Target: DNA binding domain-containing protein, excisionase family, from Micromonosporaceae: MKTDRPAGHPQRFYTVAEAAQLLRTCDMTLYRSIRAGEFPAIRIRGRYVVPAKAIDAMEAEALTNGLVDVADYCPRSVA
Starting nanobody, with residues numbered sequentially along the chain: QVQLQESGGGLVQPGGSLRLSCAASGTFRRSSLLGWYRQAPGKERELVASITGGGDPVYAESVEGRFTISRDNVKNTLYLQMNSLKPEDTAMYYCRDFFRKSWGQGTQVTVSS

Backbone model:
């Protein structure tokens, strides 16, 4: 994560793993959503990346319509 | 339920331009996340461009610098301006409202000499 912004406003991107962590879900759940066209991601060199502003937009929409809990599907973590 | 209808596709020569439009039967909200996908025969559907309610666009690597996504809140219309078209841009193009989980019928874009 970057705390500084450079001059201009470059788009930040997350890997699928990073986006899944931010959304408190697992990689496979998010990957399935991306492949189904249900979650915004683009391919760069054959890998999906998620625009940070797309996550911000989805978070804002969820707050307007109620919270979305995407963590329910993921297996419990092992300590 | 919102229905999406794409238009503006067609047959063009390499290097040509097209402007795709997507109209919704309801209102695109300011906070919507909208996008254009495409699917060529034998390939997976891929996101070409997205735009937030605030107007922040993102583009697939293969189209950056050539395509421009935009929206018109007065007309409730999403656009994709496609310049410098290449044969590999040939596909069915679909618009997407990520929060309404609906797909339009698509509009065919064919780039060949």
């Amino acid at each position: 994560m970057k705390t500084d912004r450079p001059a201009g406003h470059p788009q930040r991107f997350y890997t699928v793993a990073e986006a899944a962590q931010l959304l408190r879900t697992c990689d496979m759940t998010l990957y399935r959503s991306i492949r189904a066209g249900e979650f915004p991601a683009i391919r760069i060199r054959g890998r999906y990346v998620v625009p940070a502003k797309a996550i911000d937009a989805m978070e804002a929409e969820a707050l307007t319509n109620g919270l979305v809990d995407v963590a329910d599907y993921c297996p419990r973590s092992v300590a | 339920q919102v229905q999406l209808q794409e238009s503006g596709g067609g047959l063009v020569q390499p290097g040509g331009s097209l402007r795709l439009s997507c109209a919704a039967s309801g209102t695109f909200r300011r906070s919507s996340l909208l996008g254009w996908y495409r699917q060529a025969p034998g390939k997976e559907r891929e996101l070409v461009a997205s735009i937030t309610g605030g107007g922040d666009p993102v583009y697939a690597e293969s189209v950056e610098g050539r395509f421009t996504i935009s929206r018109d809140n007065v007309k409730n219309t999403l656009y994709l301006q496609m310049n410098s078209l290449k044969p590999e841009d040939t596909a069915m193009y679909y618009c997407r409202d990520f929060f309404r989980k609906s797909w339009g019928q698509g509009t065919q874009v064919t780039v060949s000499s």
Everything below, the structures as well as the binding outcomes, is computed rather than measured, and only an experiment could confirm it.

The first mutant carries two edits to the starting design, Gly54→Lys in CDR2 and Phe99→Ala in CDR3. Gly54 has no steady contact with the target, while Phe99 lies against the target's Met58 and Glu61. The pair is predicted to bind more tightly than the start, by a plain margin, so both edits are carried forward and this mutant becomes the reference. Lys54 still finds no steady partner. Ala99 now rests against the target's Leu63, and neighbouring Phe98 adds Glu38 to its contacts. A smaller residue at 99 may let this part of CDR3 settle differently, but the two edits arrive together and the gain can't be assigned to either.

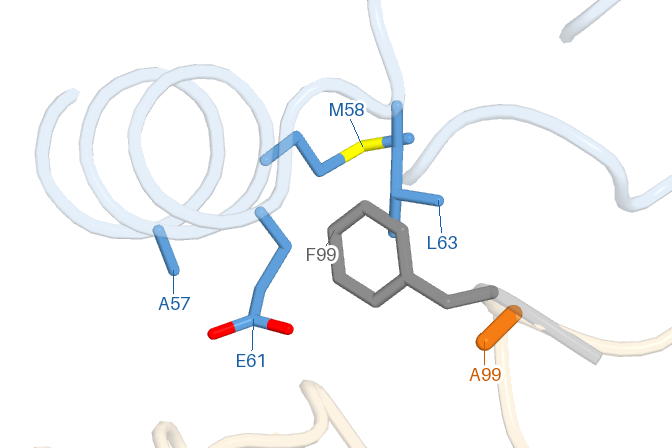
Close-up of Phe99→Ala, with the old side chain in gray, the new one in orange and the target's Ala57, Met58, Glu61 and Leu63 in blue. Here and below, any dashes link polar atoms that lie close in one sampled model; only those that persist from model to model count as bonds in the text.

Next comes Ser31→Ile in CDR1. In the reference, Ser31 hydrogen-bonds to the target's Glu61. The mutant is predicted to bind far more weakly, and the reference stays. The model no longer settles on a trustworthy arrangement of the complex, so there are no new contacts to read. A likely reason is polarity: isoleucine is greasy and can't hydrogen-bond through its side chain, which suits a spot beside a charged glutamate poorly.

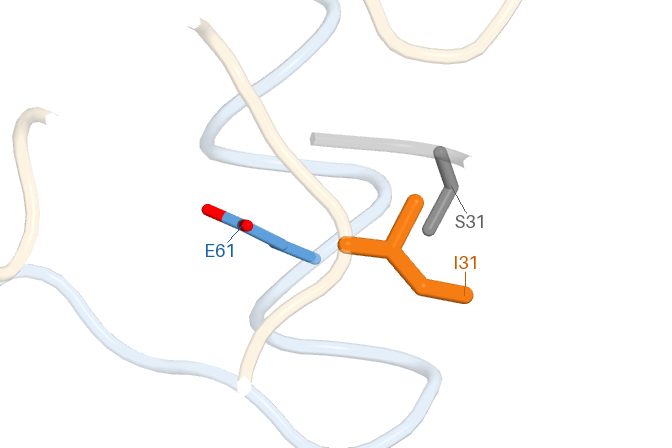
Close-up of Ser31→Ile beside the target's Glu61.

Phe98→Thr tests the middle of CDR3. Phe98 covers the target's Glu38, Phe39 and Pro40, a stretch of loop with two nonpolar side chains. This edit is expected to give a much weaker binder, and it is dropped. Again the predicted complex is too uncertain to interpret. Threonine is smaller and not aromatic, so it probably can't replace the broad nonpolar surface that phenylalanine offers here.

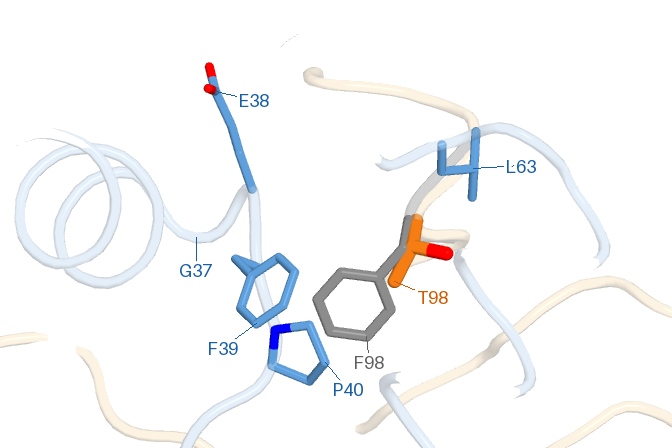
Close-up of Phe98→Thr, laid onto the earlier design's pose, with the target's Gly37, Glu38, Phe39, Pro40 and Leu63.

Asp56→Glu, in CDR2, keeps the negative charge and lengthens the side chain. Asp56 sits against the target's Lys53 and forms a salt bridge with it. The mutant is predicted to bind more weakly, though this is a plain loss rather than a collapse, and the reference holds. Glu56 keeps both the salt bridge and the close contact with Lys53, so the listed contacts don't explain the drop. The extra length may simply fit less well.

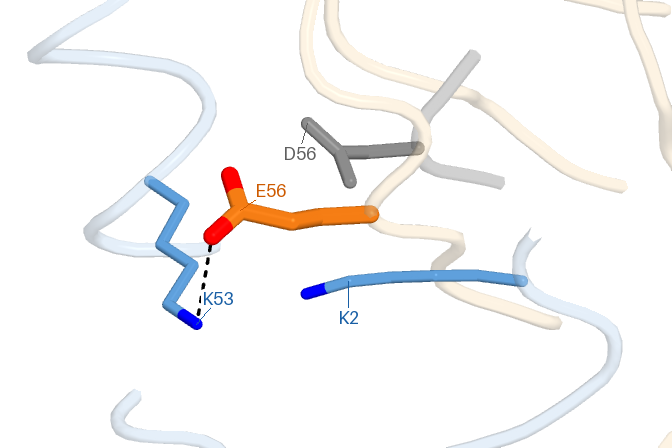
Close-up of Asp56→Glu with the target's Lys2 and Lys53.

Two edits come together in the following mutant: Leu33→Tyr in CDR1 and Phe98→Gly in CDR3. Leu33 nestles against the target's Pro40, Ala54, Ala57 and Met58, and Phe98 covers Glu38, Phe39 and Pro40. This double mutant is expected to be a far weaker binder, and neither edit is kept. No dependable pose comes out of the model. Glycine has no side chain with which to replace phenylalanine's contacts, which probably hurts, but tyrosine's share of the damage can't be separated from it.

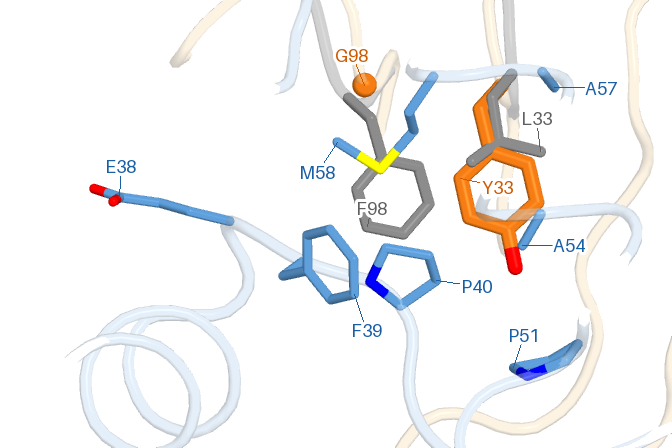
Close-up of Leu33→Tyr and Phe98→Gly, laid onto the earlier design's pose, with the target's Glu38, Phe39, Pro40, Pro51, Ala54, Ala57 and Met58.

Another pair is Leu33→Ile in CDR1 with Lys54→Arg in CDR2. Leu33 has the same four nonpolar neighbours as before, and Lys54 touches nothing steadily. Binding is predicted to be much weaker, so the reference is unchanged. The pose is lost here too. Lysine to arginine keeps the positive charge at a position without a steady contact, so the leucine edit is the likelier culprit. Isoleucine is equally greasy but differently branched, which may spoil the fit, though nothing here isolates it.

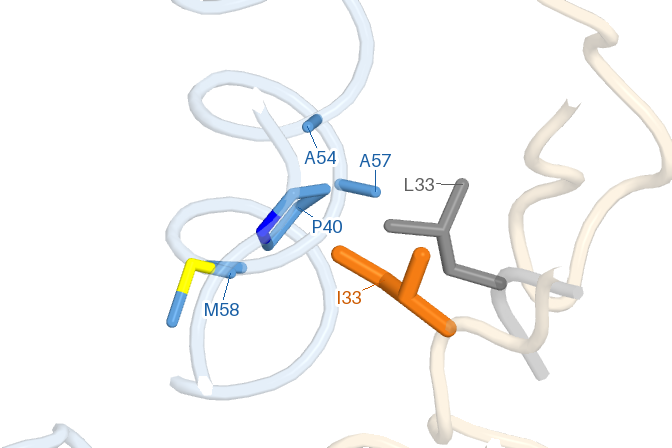
Close-up of Leu33→Ile with the target's Pro40, Ala54, Ala57 and Met58.

Thr52→Leu moves to another CDR2 residue. Thr52 lies along the target's Lys53, close to where Asp56 works. The mutant is expected to be a far weaker binder, and the threonine stays. The model offers no reliable arrangement to inspect. Leucine is bulkier and lacks threonine's hydroxyl, and either difference could matter beside a charged lysine.

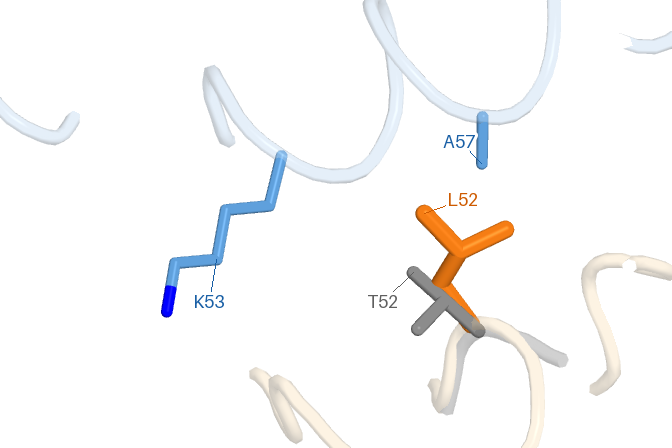
Close-up of Thr52→Leu, laid onto the earlier design's pose, with the target's Lys53 and Ala57.

Thr52→Ser tries the same position with a residue that keeps the hydroxyl but drops the methyl group. The starting contact is the same one, with Lys53 of the target. This mutant, too, is predicted to bind far more weakly, and the reference remains. With no confident complex, the contacts can't say why. Keeping a hydroxyl is evidently not enough in the model, so the lost methyl may matter, but the size of the drop is surprising for so small an edit.

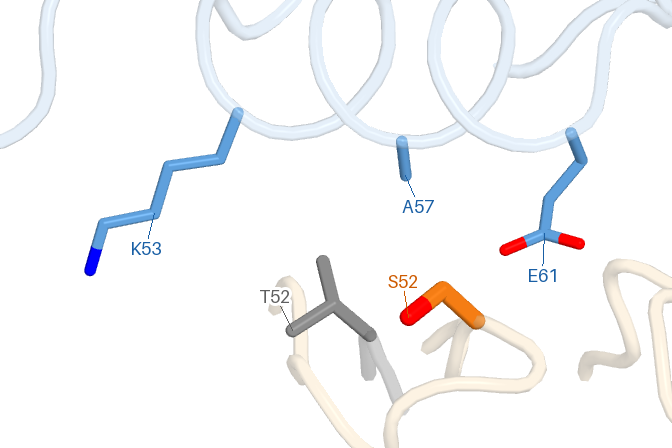
Close-up of Thr52→Ser with the target's Lys53, Ala57 and Glu61.

Asp56→Gln returns to the salt bridge with Lys53, this time replacing the acid with a neutral, polar side chain. The mutant is predicted to bind much more weakly, and aspartate is retained. The complex loses its well-defined pose. The likely reason is charge: glutamine can't form a salt bridge with lysine, whereas glutamate, which can, costs less at this position.

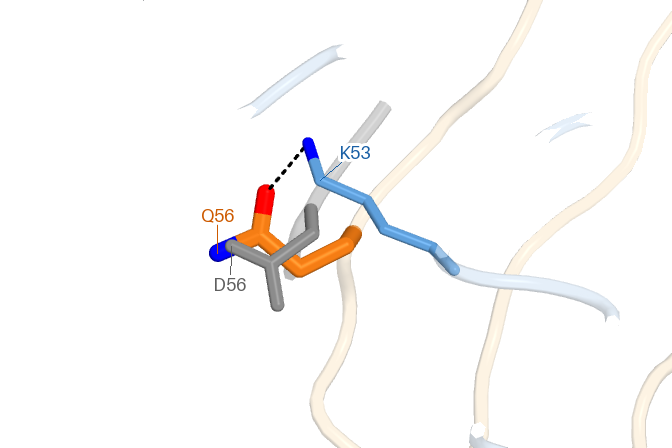
Close-up of Asp56→Gln with the target's Lys53.

Phe98→Trp swaps one aromatic residue for a larger one. Phe98 starts from its contacts with the target's Glu38, Phe39 and Pro40. This mutant is expected to be a plainly stronger binder, so Trp98 is carried forward in a new reference. The tryptophan hydrogen-bonds to the backbone of the target's Gly37, keeps Glu38 and Pro40, and reaches Met58, while Phe39 drops off its list. Its larger aromatic surface and its ability to hydrogen-bond, which phenylalanine's side chain lacks, probably both help.

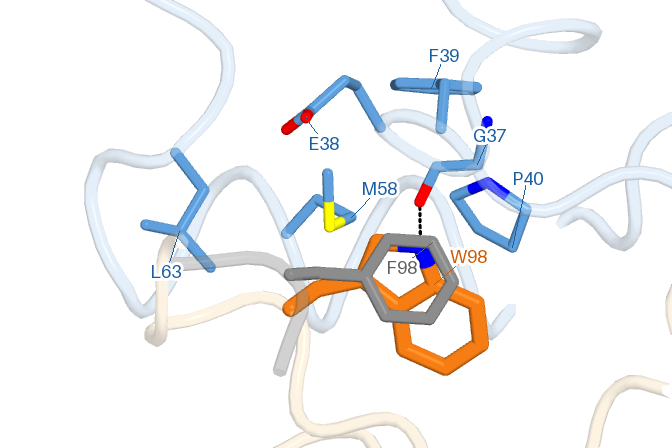
Close-up of Phe98→Trp with the target's Gly37, Glu38, Phe39, Pro40, Met58 and Leu63.

Ser32→Ala trims a hydroxyl from CDR1. Ser32 only grazes the target's Glu61. The mutant is predicted to bind about as well as the reference, which therefore stays as it is, with Ser32. Ala32 makes the same glancing contact. Since the serine has little hold on the target, losing its hydroxyl probably costs little.

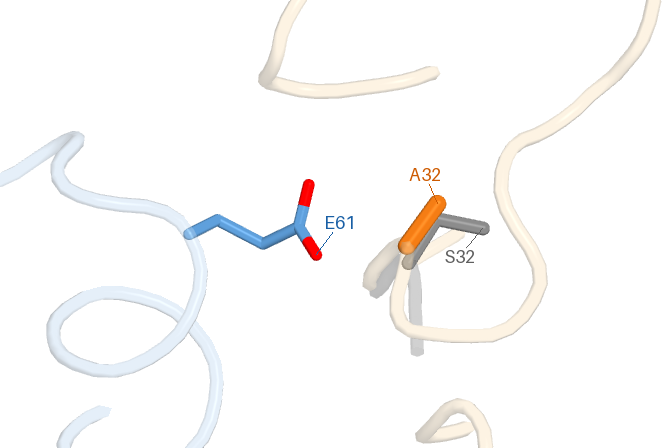
Close-up of Ser32→Ala with the target's Glu61.

A triple mutant combines Ser31→His and Ser32→Ala in CDR1 with Pro57→Thr in CDR2. Ser31 hydrogen-bonds to the target's Glu61, Ser32 grazes that same residue, and Pro57 has no steady contact. Predicted binding is again level with the reference, and none of the three is adopted. His31 and Ala32 both touch Glu61 only lightly, Thr57 finds no partner, and Ala99 regains contact with Leu63. Giving up the serine's hydrogen bond appears affordable when the replacement is polar, as histidine is, although small effects could be cancelling out.

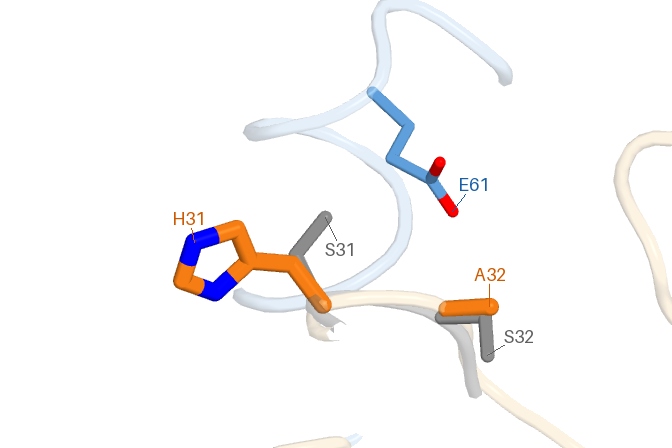
Close-up of Ser31→His and Ser32→Ala with the target's Glu61.

Ser31→Gly in CDR1 is paired with Trp98→Phe in CDR3. Ser31 holds its hydrogen bond to Glu61, and Trp98 has its bond to the Gly37 backbone plus contacts with Glu38, Pro40 and Met58. The double mutant is expected to be a far weaker binder, and the reference keeps both original residues. Gly31 only skims Glu61. Phe98 returns to Glu38, Phe39 and Pro40, without the bond to Gly37 or the contact with Met58. Elsewhere, Thr52 shifts from Lys53 to Ala57 and Val58 loses Ile42. The smaller aromatic probably accounts for part of the loss, but the glycine's share is unresolved.

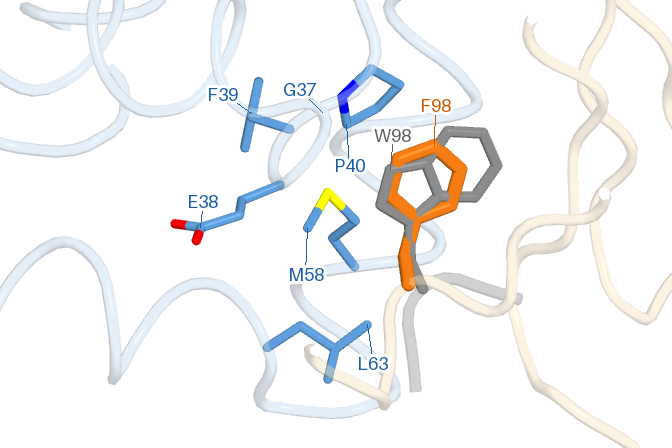
Close-up of Trp98→Phe with the target's Gly37, Glu38, Phe39, Pro40, Met58 and Leu63.

Ser31→His and Ser32→Ala reappear, now with Val58→Ala in CDR2. The two serines have the Glu61 contacts already described, and Val58 touches the target's Phe13, Ile42 and Pro51. This triple mutant is predicted to bind more tightly, by a plain margin, and all three edits pass into the new reference. Ala58 keeps only Pro51, and the binder's Glu44 loses its salt bridge with the target's Arg35. In return, the backbone of the binder's own Glu61 hydrogen-bonds with the backbone of the target's Arg43, and Ala99 meets Leu63. The smaller side chain at 58 may allow a closer approach there. The same two CDR1 edits brought no gain alongside Pro57→Thr, which points towards Val58→Ala without proving it.

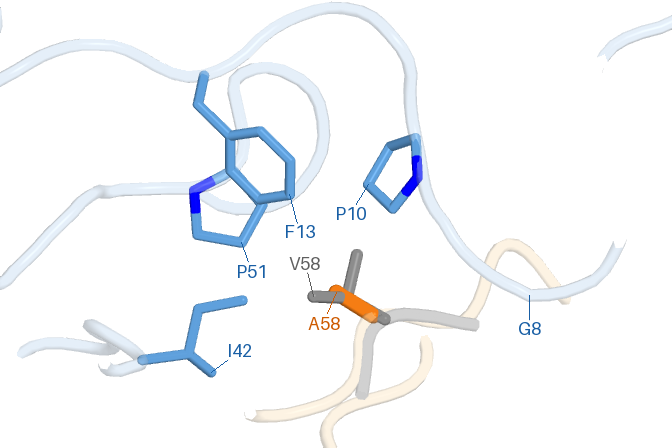
Close-up of Val58→Ala with the target's Gly8, Pro10, Phe13, Ile42 and Pro51.

Asp56→Tyr puts a large aromatic where the acid pairs with the target's Lys53. The mutant is expected to bind far more weakly, and Asp56 stays in place. No trustworthy pose remains. As with glutamine, the negative charge is gone, which is the simplest explanation; tyrosine's bulk may add to the problem.

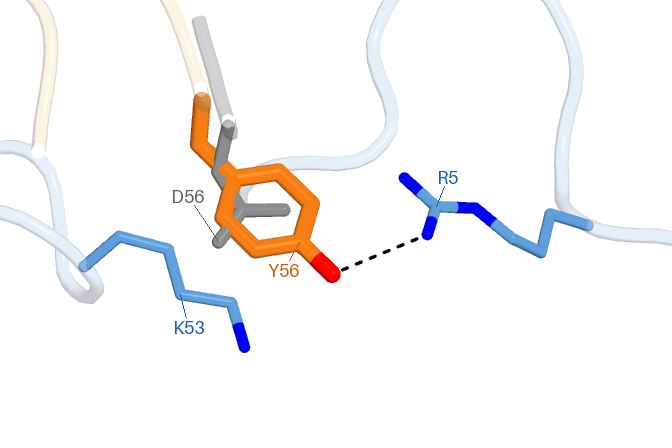
Close-up of Asp56→Tyr with the target's Arg5 and Lys53.

Three edits follow together: Arg29→Ser in CDR1, and Ala58→Val and Tyr59→His in CDR2. Arg29 forms a salt bridge with the target's Glu61, Ala58 rests on Pro51, and Tyr59 has a slight contact with Ile42. The mutant is predicted to bind more weakly, a plain loss, and the reference is unchanged. Ser29 replaces the salt bridge with a hydrogen bond to Glu61. Val58 recovers Phe13 and Ile42 alongside Pro51, His59 changes nothing visible, and the binder's Ala60 gains Ile42. However, the binder's Glu61 loses its backbone bond with Arg43, and Ala99 loses Leu63. Losing a charge pair probably hurts, but so might the valine, and the trio can't be untangled.

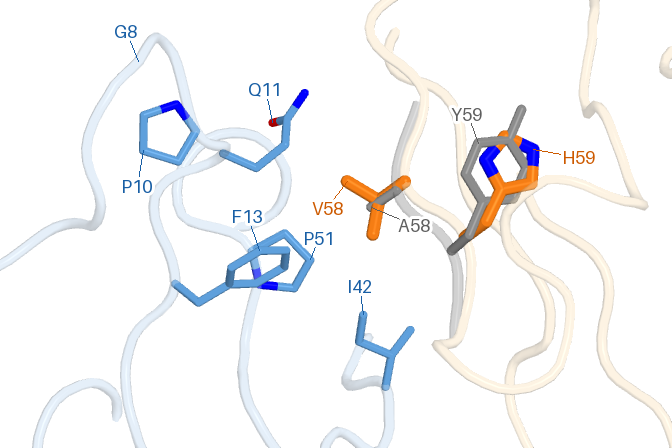
Close-up of Ala58→Val and Tyr59→His with the target's Gly8, Pro10, Gln11, Phe13, Ile42 and Pro51.

His31→Arg places a positive charge in CDR1, where His31 lightly touches the target's Glu61. Predicted binding is essentially unchanged, so the histidine is kept. Arg31 touches Glu61 just as lightly and forms no salt bridge with it, which may be why the added charge brings no benefit. The salt bridge between the binder's Glu44 and the target's Arg35 returns, with no visible gain.

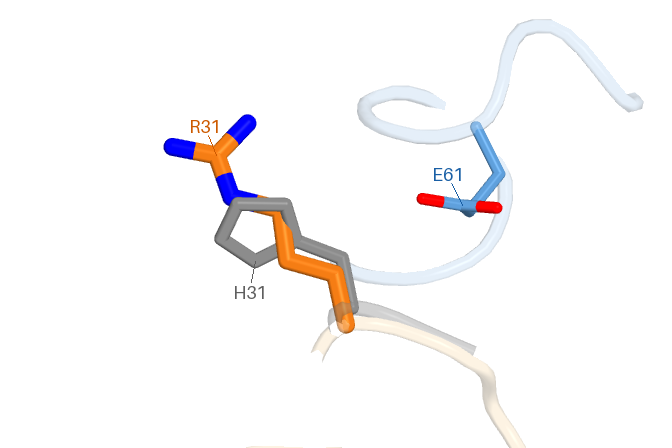
Close-up of His31→Arg with the target's Glu61.

The last mutant combines Ala32→Val and Leu33→Ile in CDR1 with Trp98→His in CDR3. Ala32 grazes Glu61, Leu33 sits among Pro40, Ala54, Ala57 and Met58, and Trp98 bonds to the Gly37 backbone while covering Glu38, Phe39, Pro40 and Met58. It is expected to be a far weaker binder, and all three edits are rejected. The model finds no dependable pose. Histidine offers a smaller, more polar ring than tryptophan, a probable handicap on this largely nonpolar patch, but the other two edits may contribute.

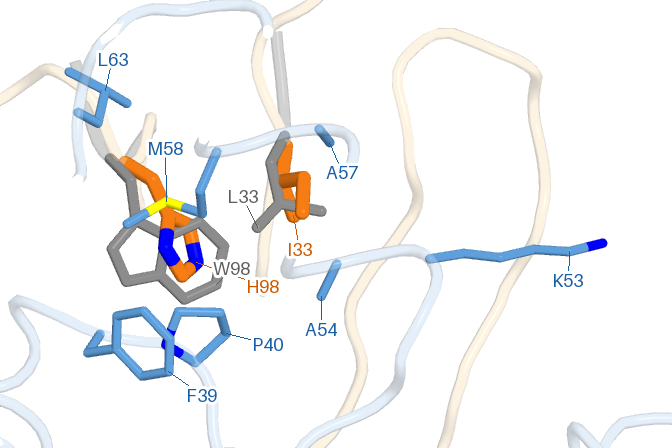
Close-up of Trp98→His and Leu33→Ile, laid onto the earlier design's pose, with the target's Phe39, Pro40, Lys53, Ala54, Ala57, Met58 and Leu63.

The overall best is therefore the mutant that brought in His31, Ala32 and Ala58, on top of Lys54, Ala99 and Trp98 from earlier rounds. It is predicted to bind far more tightly than the starting design.
Final sequence: QVQLQESGGGLVQPGGSLRLSCAASGTFRRHALLGWYRQAPGKERELVASITGKGDPAYAESVEGRFTISRDNVKNTLYLQMNSLKPEDTAMYYCRDWARKSWGQGTQVTVSS

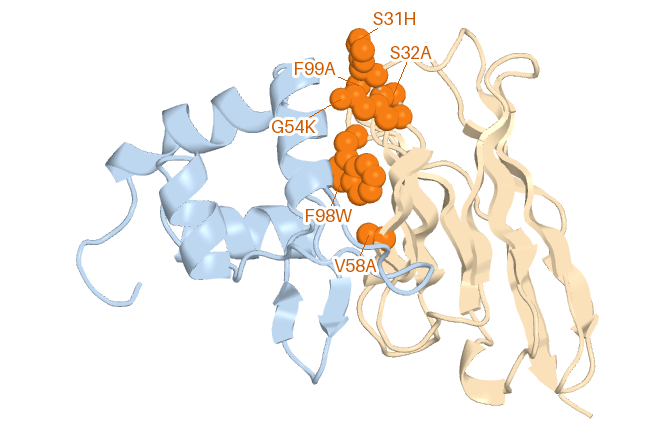
The whole final complex, with the target in pale blue, the binder in pale orange and the side chains that differ from the start as orange spheres.

Taken together, the predictions favor a binder that covers the target's nonpolar patch around Pro40 and Met58 and also answers the charges beside it. Position 98 wants a large aromatic. Tryptophan does better than phenylalanine, threonine fails on its own, and glycine and histidine appear only in failing combinations. Position 33 favors leucine: isoleucine fails twice and tyrosine once, though always with other edits present.

Facing Lys53, position 56 needs a negative charge on a short side chain. Aspartate is best, glutamate is weaker, and the uncharged glutamine and tyrosine are much worse. Thr52 is best left alone, since both leucine and serine are predicted to be very costly, for reasons the contacts don't settle. At 58, small alanine looks preferable to valine, but both comparisons include other edits.

Near the target's Glu61, position 31 accepts histidine or arginine but not greasy isoleucine; glycine remains unresolved. Alanine at 32 is neutral. Arg29 is worth keeping for its salt bridge, though its replacement was never tested alone. Alanine at 99 and lysine at 54 arrived together, so their separate value is unknown. Tyr37, Leu47, Arg96 and Trp103 also touch the target in the final model, but no edit tests them.

The main things to avoid are shrinking the aromatic at 98, removing the charge at 56, and assuming that a conservative swap at 33 or 52 is safe. Counting contacts can mislead as well: alanine at 58 touches less of the target than valine, yet it belongs to the design predicted to bind best.